Q: The target is Cmr5, a bacterial CRISPR type III-B/RAMP module-associated protein: MSILGRQRTTRDKAELHRVVMPFLLAMYQEFKDFSKKKPDAALAKNKMGVANRLLEKCRAVLESEASLQFLDLLDEDDVPQNSDVILMLSQYVAAMEQFKETYYGWDGDEDTWFVSD

The starting antibody Fv, numbered sequentially along each chain, is: VH: QVQLQQSGPRLVRPSQTLSLTCAISGDSAPGTIVIYSWIRQSPSRGLEWLGRTYGNNIKINDYAVSVKSRITVNPDTSRNQFTLQLNSVTPEDTALYYCAREEKTLENPFGLGFQYWGQGTLVTVSS VL: QSALTQPASVSGSPGQSITISCTGTSSKVRNLNRVNWYQQHPDKAPKVLLYEVSKRPSGVSSRFSGSKSGNTASLTISGLQAEDQADYHCSSIDSSQRNVFGGGTKLTVL

Computed backbone of the complex, before any changes:
Amino acid sequence: MSILGRQRTTRDKAELHRVVMPFLLAMYQEFKDFSKKKPDAALAKNKMGVANRLLEKCRAVLESEASLQFLDLLDEDDVPQNSDVILMLSQYVAAMEQFKETYYGWDGDEDTWFVSD
Amino acid sequence: QVQLQQSGPRLVRPSQTLSLTCAISGDSAPGTIVIYSWIRQSPSRGLEWLGRTYGNNIKINDYAVSVKSRITVNPDTSRNQFTLQLNSVTPEDTALYYCAREEKTLENPFGLGFQYWGQGTLVTVSS
Amino acid sequence: QSALTQPASVSGSPGQSITISCTGTSSKVRNLNRVNWYQQHPDKAPKVLLYEVSKRPSGVSSRFSGSKSGNTASLTISGLQAEDQADYHCSSIDSSQRNVFGGGTKLTVL
Repeated sequence: MSILGRQRTTRDKAELHRVVMPFLLAMYQEFKDFSKKKPDAALAKNKMGVANRLLEKCRAVLESEASLQFLDLLDEDDVPQNSDVILMLSQYVAAMEQFKETYYGWDGDEDTWFVSD
Repeated sequence: QVQLQQSGPRLVRPSQTLSLTCAISGDSAPGTIVIYSWIRQSPSRGLEWLGRTYGNNIKINDYAVSVKSRITVNPDTSRNQFTLQLNSVTPEDTALYYCAREEKTLENPFGLGFQYWGQGTLVTVSS
Repeated sequence: QSALTQPASVSGSPGQSITISCTGTSSKVRNLNRVNWYQQHPDKAPKVLLYEVSKRPSGVSSRFSGSKSGNTASLTISGLQAEDQADYHCSSIDSSQRNVFGGGTKLTVL
């Protein structure tokens, strides 16, 4: 896609992506490490709350993206296994990476976010 | 409690690689993302951010455009330190070099800025 | 030329208030919602005074305050004291997620 036809996001979403993405990657890595030890262990309810607060921020970034319809929050009434949480987190990572690939790139001078004010 | 201690040479010849190390003592609270940067200071350019790497085994690096082709910032979590490598130095790279740390949480996702700084290392690039 | 412009120097007498400006002039740093301020005494590393325009870390005197209007952030020091004599730096994040510092301001207390 040429620079003239490049899709744009909002400045607020680009900034939120910048600050949330490291938290998402850290959580994903933490669950991968834990799952090697106990892949079928149930996720504690208080950890679901922390995870969902992070995922809600990811969903705010992805608000207008088609991938959002396939991204869920953890259901506090249906305790998942760690392997299920890892799969869900990997889908959020992929969606957030696609968001950056869509809206971040070379503008003819440097790499930057393509935003509308 | 968190402290950053720098080490490395003070004189480097033009065209060589400048290498500095920043050793970290003290732990972060759970749920904290730590970010380590190199920042240099000279009379002509003031403070100049060079690049960053993330702790927490997060594989993200960002570099200033002015040094992007020559810089590498590497974490070494096993030794609780991180390094700067700046290749092909010129006298324009003469500066006081600092390592610095930011901390971010879900409660303060943008952080409080560079809260922790090393003591600084004056590096002269001269033949 | 820095994308954040500060006056090179300012001066004031003990007890007065002074203000140091930080103006974003590049399209990539015009939104100054995340301006930080640092104080730097001679031969010392910078120290955070303010973050997110106006927030003070624990241990920073309420004599230091910050504000923003349009593309200009301001640091105000009230009740000026001799130990306030230092360099002051603003910083922000550009649209490419890079840190940017202003050129710095030398404060002289007369």

A: Every structure and outcome here comes from prediction, not measurement.

Q: Are heavy-chain p.Leu106Phe with light-chain p.Lys28Glu and p.Ser95Glu favourable changes for binding?

A: No, they are predicted to be strongly unfavourable. In the starting design, our baseline, heavy-chain Leu106 rests against target Phe23, Leu54 and Lys57. Light-chain Lys28 forms salt bridges with target Asp107 and Glu110, and light-chain Ser95 hydrogen-bonds to target Thr112. New glutamates may repel that acidic stretch, but the variant has no reliable pose to show it.

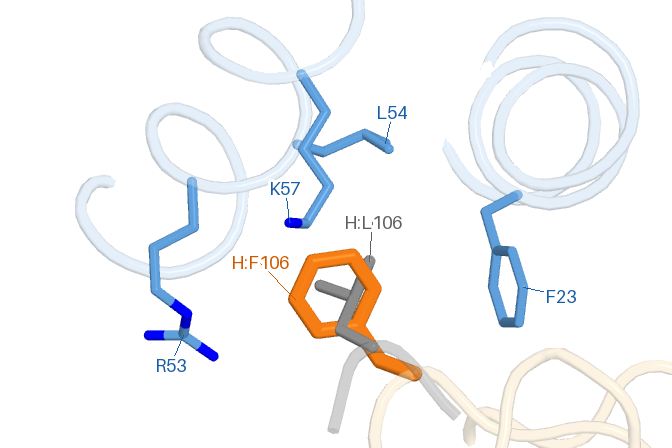
Heavy-chain p.Leu106Phe, with the old side chain gray, the new one orange, and target Phe23, Arg53, Leu54 and Lys57 blue. Only one of the repeated predictions is pictured each time, with dashes for its possible hydrogen bonds; the discussion ignores those that don't recur across predictions.

Q: How would you classify heavy-chain p.Leu106Arg with light-chain p.Lys28Asp?

A: As sharply affinity-reducing in the prediction. The placement is uncertain, but either change could bring like charges together: arginine near target Lys57, and aspartate facing the acids that lysine pairs with.

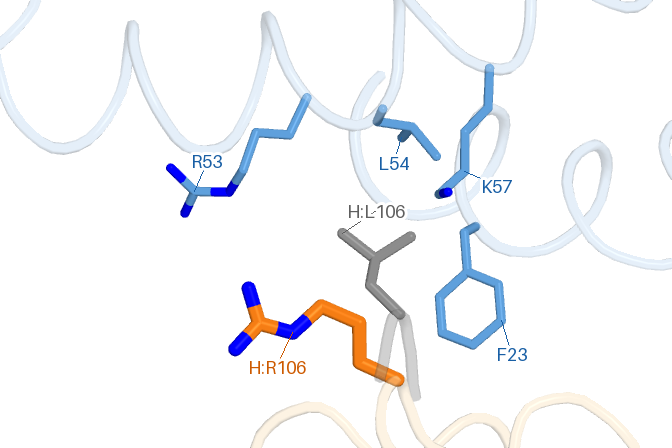
Heavy-chain p.Leu106Arg beside target Phe23, Arg53, Leu54 and Lys57.

Q: What do heavy-chain p.Tyr54Leu and light-chain p.Lys28Thr do to binding?

A: They severely impair predicted binding, leaving no trustworthy pose. Threonine cannot keep the lysine's salt bridges, and leucine may fit target Pro22 less well than the flat tyrosine ring. This round cannot separate the two.

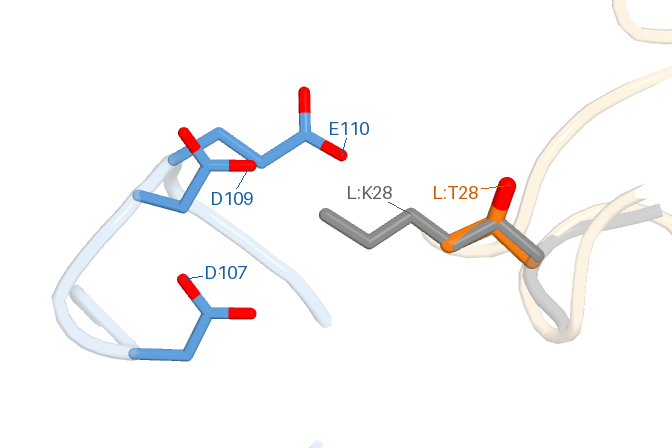
Light-chain p.Lys28Thr, overlaid on the baseline pose, near target Asp107, Asp109 and Glu110.

Q: Would heavy-chain p.Ile33Thr with light-chain p.Gln97Arg make the binder better?

A: Probably not; it looks far worse, with no dependable modelled arrangement. In the baseline, the isoleucine touches target Phe23 and the glutamine lies against target Arg18. Threonine offers less hydrophobic surface, and arginine facing arginine may repel.

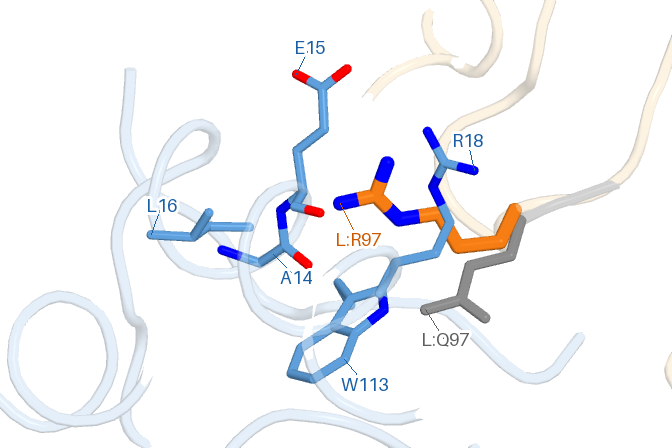
Light-chain p.Gln97Arg, overlaid on the baseline pose, near target Ala14, Glu15, Arg18 and Trp113.

Q: Will heavy-chain p.Tyr54Ile and p.Asn57Tyr with light-chain p.Arg34Lys let the binder engage more strongly?

A: No, it is expected to engage far less strongly, and no clear pose emerges. Heavy-chain Asn57 has no stable contact to lose, but heavy-chain Tyr54 meets target Pro22, and light-chain Arg34 forms a salt bridge with target Glu15. Lysine keeps the charge, though perhaps not the geometry.

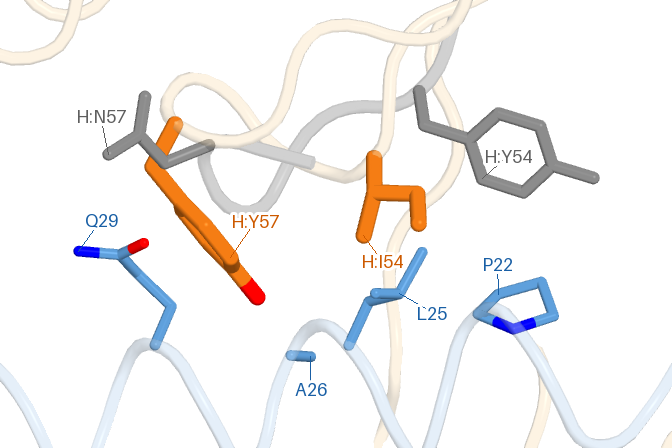
Heavy-chain p.Tyr54Ile and p.Asn57Tyr near target Pro22, Leu25, Ala26 and Gln29.

Q: Are heavy-chain p.Ile58Arg and p.Leu106Tyr with light-chain p.Ser96Lys favourable?

A: No, the prediction is very unfavourable, and the new contacts are unresolved. The heavy-chain changes bring polar groups to hydrophobic contacts at target Pro22 and Phe23. The long lysine may also disturb the spot where serine hydrogen-bonds to the backbone of target Asp111.

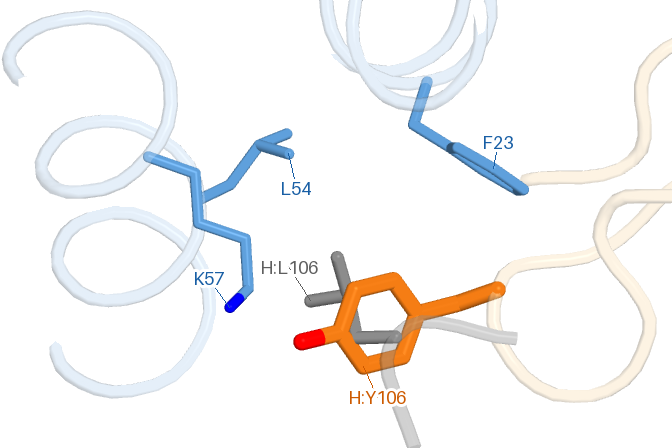
Heavy-chain p.Leu106Tyr beside target Phe23, Leu54 and Lys57.

Q: How do you classify heavy-chain p.Asn57Ser, p.Ile60Phe and p.Thr105Ile together?

A: As neutral for predicted affinity, so the starting design remains the baseline. Heavy-chain Phe60 covers target Met21, Pro22 and Leu25, where isoleucine only grazes the last two, and heavy-chain Leu106 gains target Arg53. However, heavy-chain Ile58 loses target Pro22, possibly offsetting this. Neither of the other new residues makes a lasting contact.

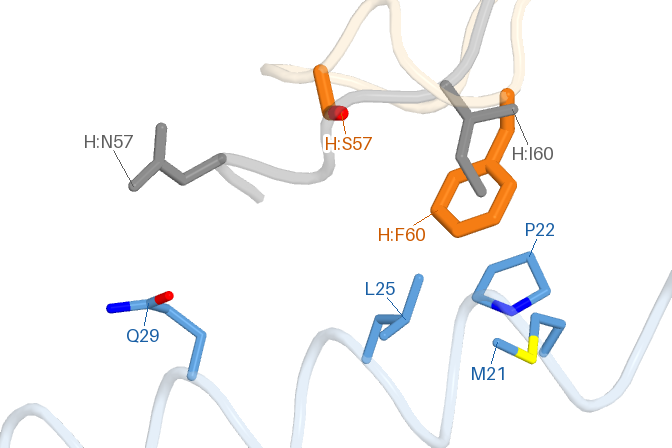
Heavy-chain p.Ile60Phe and p.Asn57Ser near target Met21, Pro22, Leu25 and Gln29.

Q: Explain what heavy-chain p.Ile33Trp with light-chain p.Lys28Asn does.

A: It impairs modelled binding. Tryptophan reaches beyond target Phe23 to Val19 and Pro22, but heavy-chain Tyr54, Lys104 and Phe110 lose contacts on that same patch, suggesting crowding. Asparagine trades the lysine's salt bridges for a backbone hydrogen bond to target Arg11. Gains elsewhere apparently do not compensate.

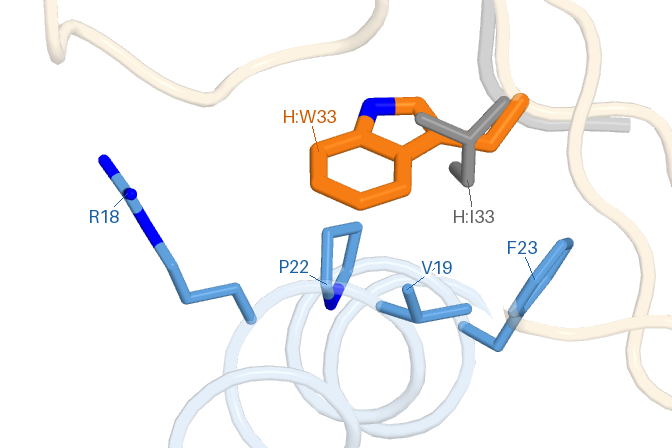
Heavy-chain p.Ile33Trp, with the baseline overlaid on the new pose, near target Val19, Pro22 and Phe23.

Q: Would heavy-chain p.Ile33Leu, p.Ile60Phe and p.Leu106Phe make the binder better?

A: Probably, yes; the prediction improves, and all three enter the baseline. Leu33 touches target Pro22 as well as Phe23, and heavy-chain Phe60 again covers target Met21, Pro22 and Leu25. Heavy-chain Phe106 keeps target Phe23 and Leu54 but drops Lys57. Broader hydrophobic coverage plausibly helps, though no single change can take the credit.

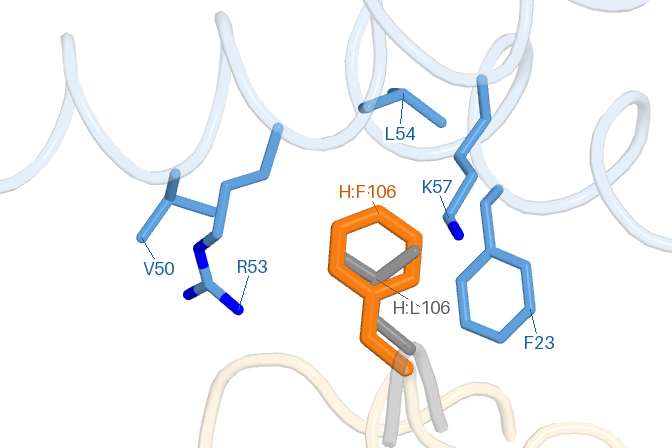
Heavy-chain p.Leu106Phe among target Phe23, Val50, Arg53, Leu54 and Lys57.

Q: Will heavy-chain p.Glu107Lys let it engage more strongly?

A: No, far less strongly, according to the prediction. The glutamate forms a salt bridge with target Arg53 in this baseline. Reversing the charge probably turns attraction into repulsion, and the variant cannot be reliably placed.

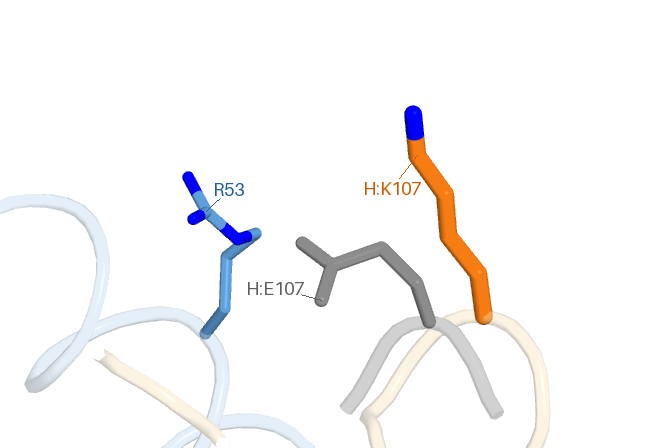
Heavy-chain p.Glu107Lys beside target Arg53.

Q: Is heavy-chain p.Phe60Gly a favourable change?

A: No, it is computed to be unfavourable. Glycine has no side chain to cover target Met21, Pro22 and Leu25. The binder shifts and finds other contacts, but heavy-chain Tyr54 and Ile58 leave target Pro22 and Ala26, respectively. A hydrophobic side chain here seems to steady CDR-H2.

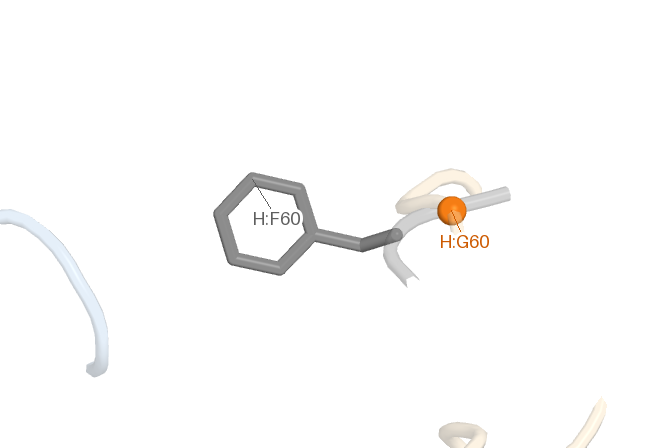
Heavy-chain p.Phe60Gly, with the baseline overlaid on the new pose and no target residue close enough to draw.

Q: Classify heavy-chain p.Pro109Leu with p.Leu112Val.

A: The pair is predicted to be affinity-enhancing, and both join the baseline. Proline only brushes target Val19, whereas leucine reaches target Phe23 and Lys57. Heavy-chain position 112 makes no consistent contact either way, so the new leucine is the likelier cause, though it is not isolated. Meanwhile, target Arg18 loses its salt bridge with heavy-chain Asp62 and now lies near the positive heavy-chain Lys104.

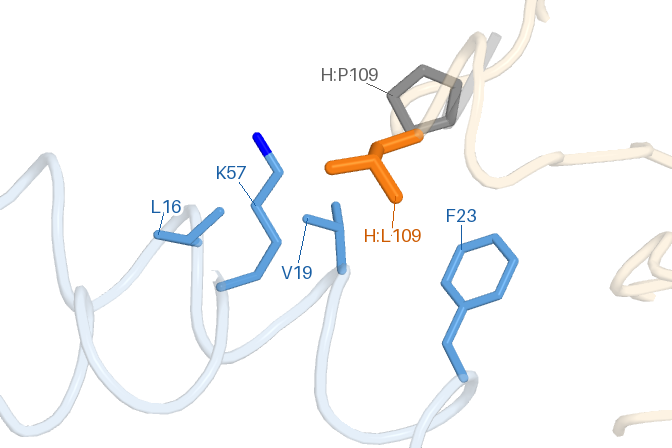
Heavy-chain p.Pro109Leu among target Leu16, Val19, Phe23 and Lys57.

Q: What does light-chain p.Ser96Asp do to binding?

A: It leaves predicted binding about unchanged and is not kept. A hydrogen bond to the backbone of target Asp111 gives way to a backbone hydrogen bond with target Arg18. Heavy-chain salt bridges form with target Arg18 and Arg53 while one with Asp111 breaks, so the exchanges may cancel.

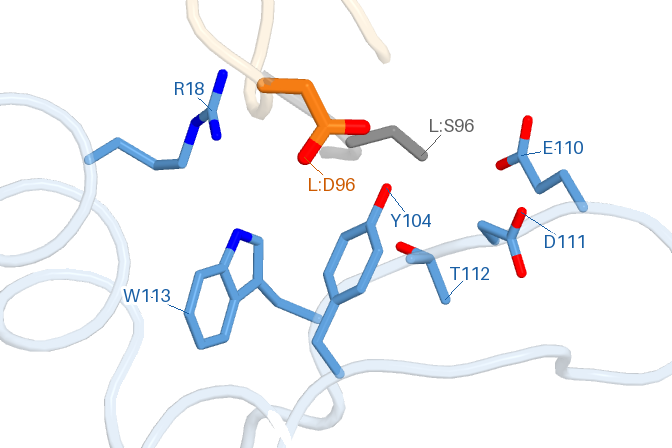
Light-chain p.Ser96Asp near target Arg18, Asp111, Thr112 and Trp113.

Q: Would heavy-chain p.Lys104Gln make the binder better?

A: Probably, yes; it is modelled as better and becomes the baseline. Glutamine keeps the contact with target Phe23, settles against target Val19 and hydrogen-bonds to its backbone. Removing the positive charge probably also eases repulsion from target Arg18. Light-chain Gln97 gains target Ala14 and Glu15, although neighbouring serines lose hydrogen bonds.

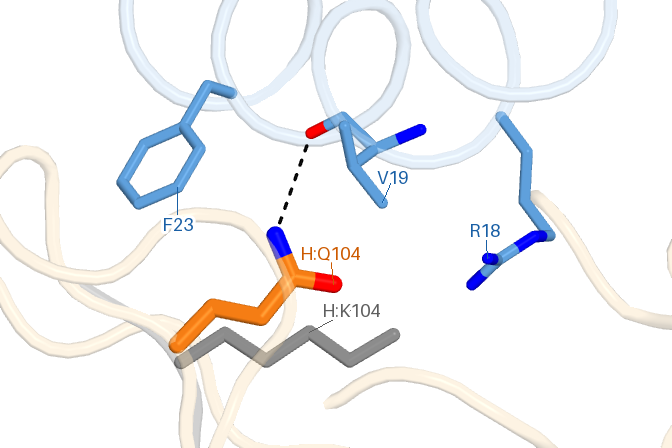
Heavy-chain p.Lys104Gln beside target Arg18, Val19 and Phe23.

Q: Will heavy-chain p.Leu33Ile, p.Phe60Ile and p.Phe106Leu let it engage more strongly?

A: No, about as strongly in the prediction, so the baseline stays. Ile33 retains target Pro22 and Phe23, while heavy-chain Ile60 keeps target Pro22 and Leu25 but loses Arg18 and Met21. Heavy-chain Leu106 trades target Arg53 and Lys57 for Phe23. This undoes an earlier gain at no evident cost, suggesting that its value depends on the surrounding residues.

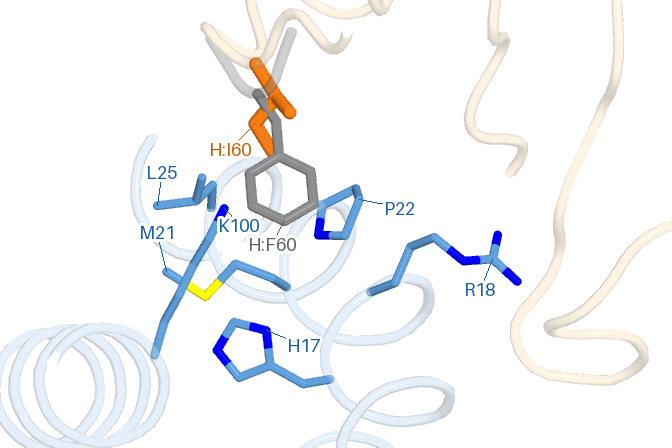
Heavy-chain p.Phe60Ile near target Arg18, Met21, Pro22 and Leu25.

Q: Is heavy-chain p.Phe106Pro favourable?

A: It is predicted to be neither favourable nor harmful, and is not adopted. Phenylalanine lies against target Arg53, Leu54 and Lys57, whereas proline touches only target Phe23. The contacts do not explain why this costs so little.

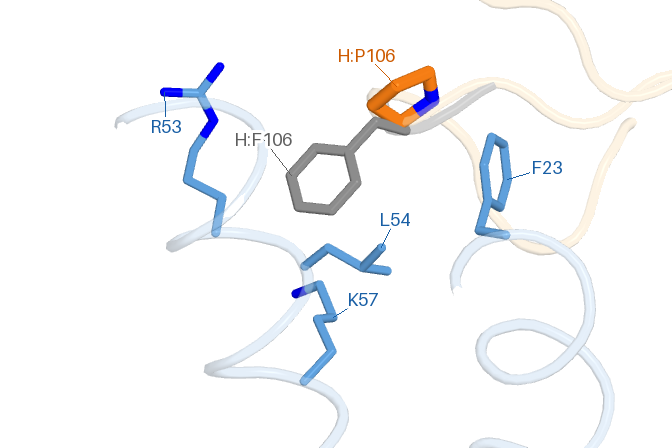
Heavy-chain p.Phe106Pro beside target Phe23, Arg53, Leu54 and Lys57.

Q: Which design is best overall?

A: The one carrying heavy-chain p.Ile33Leu, p.Ile60Phe, p.Lys104Gln, p.Leu106Phe, p.Pro109Leu and p.Leu112Val, with the light chain unchanged. Its interface is confidently modelled, and it is predicted to be far better than the start: VH: QVQLQQSGPRLVRPSQTLSLTCAISGDSAPGTLVIYSWIRQSPSRGLEWLGRTYGNNIKFNDYAVSVKSRITVNPDTSRNQFTLQLNSVTPEDTALYYCAREEQTFENLFGVGFQYWGQGTLVTVSS VL: QSALTQPASVSGSPGQSITISCTGTSSKVRNLNRVNWYQQHPDKAPKVLLYEVSKRPSGVSSRFSGSKSGNTASLTISGLQAEDQADYHCSSIDSSQRNVFGGGTKLTVL

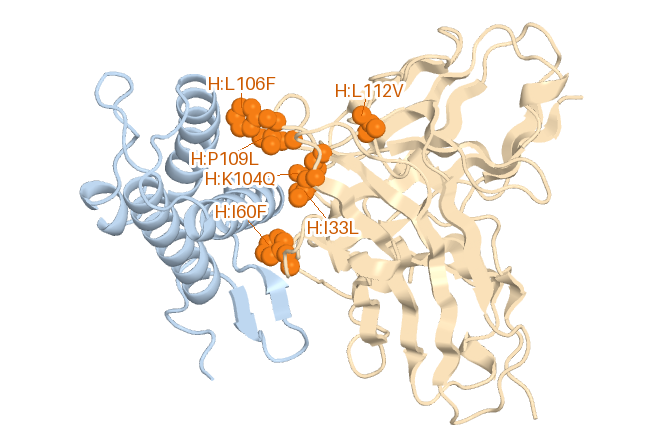
The final complex, with the target pale blue, the binder pale orange and the changed side chains as orange spheres.

Q: What does this target want from a binder?

A: The predictions favour hydrophobic coverage of the target helix bearing Val19, Met21, Pro22, Phe23 and Leu25, supplied by heavy-chain Leu33, Tyr54, Ile58, Phe60, Leu109 and Phe110. They prefer uncharged glutamine to lysine at heavy-chain 104, near target Arg18. In that setting, isoleucine also serves at heavy-chain 33 and 60, and 106 tolerates phenylalanine, leucine or proline.

Around this patch, they favour complementary charges, with light-chain Lys28 facing target Glu110 and light-chain Arg34 facing target Glu15. Polar light-chain residues 96 to 98 add hydrogen bonds to target Arg18, Tyr104, Asp111 and Thr112.

The clearest things to avoid are glycine at heavy-chain 60 and lysine at heavy-chain 107. Replacing light-chain Lys28 or heavy-chain Tyr54, putting tryptophan at heavy-chain 33, and making hydrophobic contacts polar also look risky, although each appears only alongside other changes.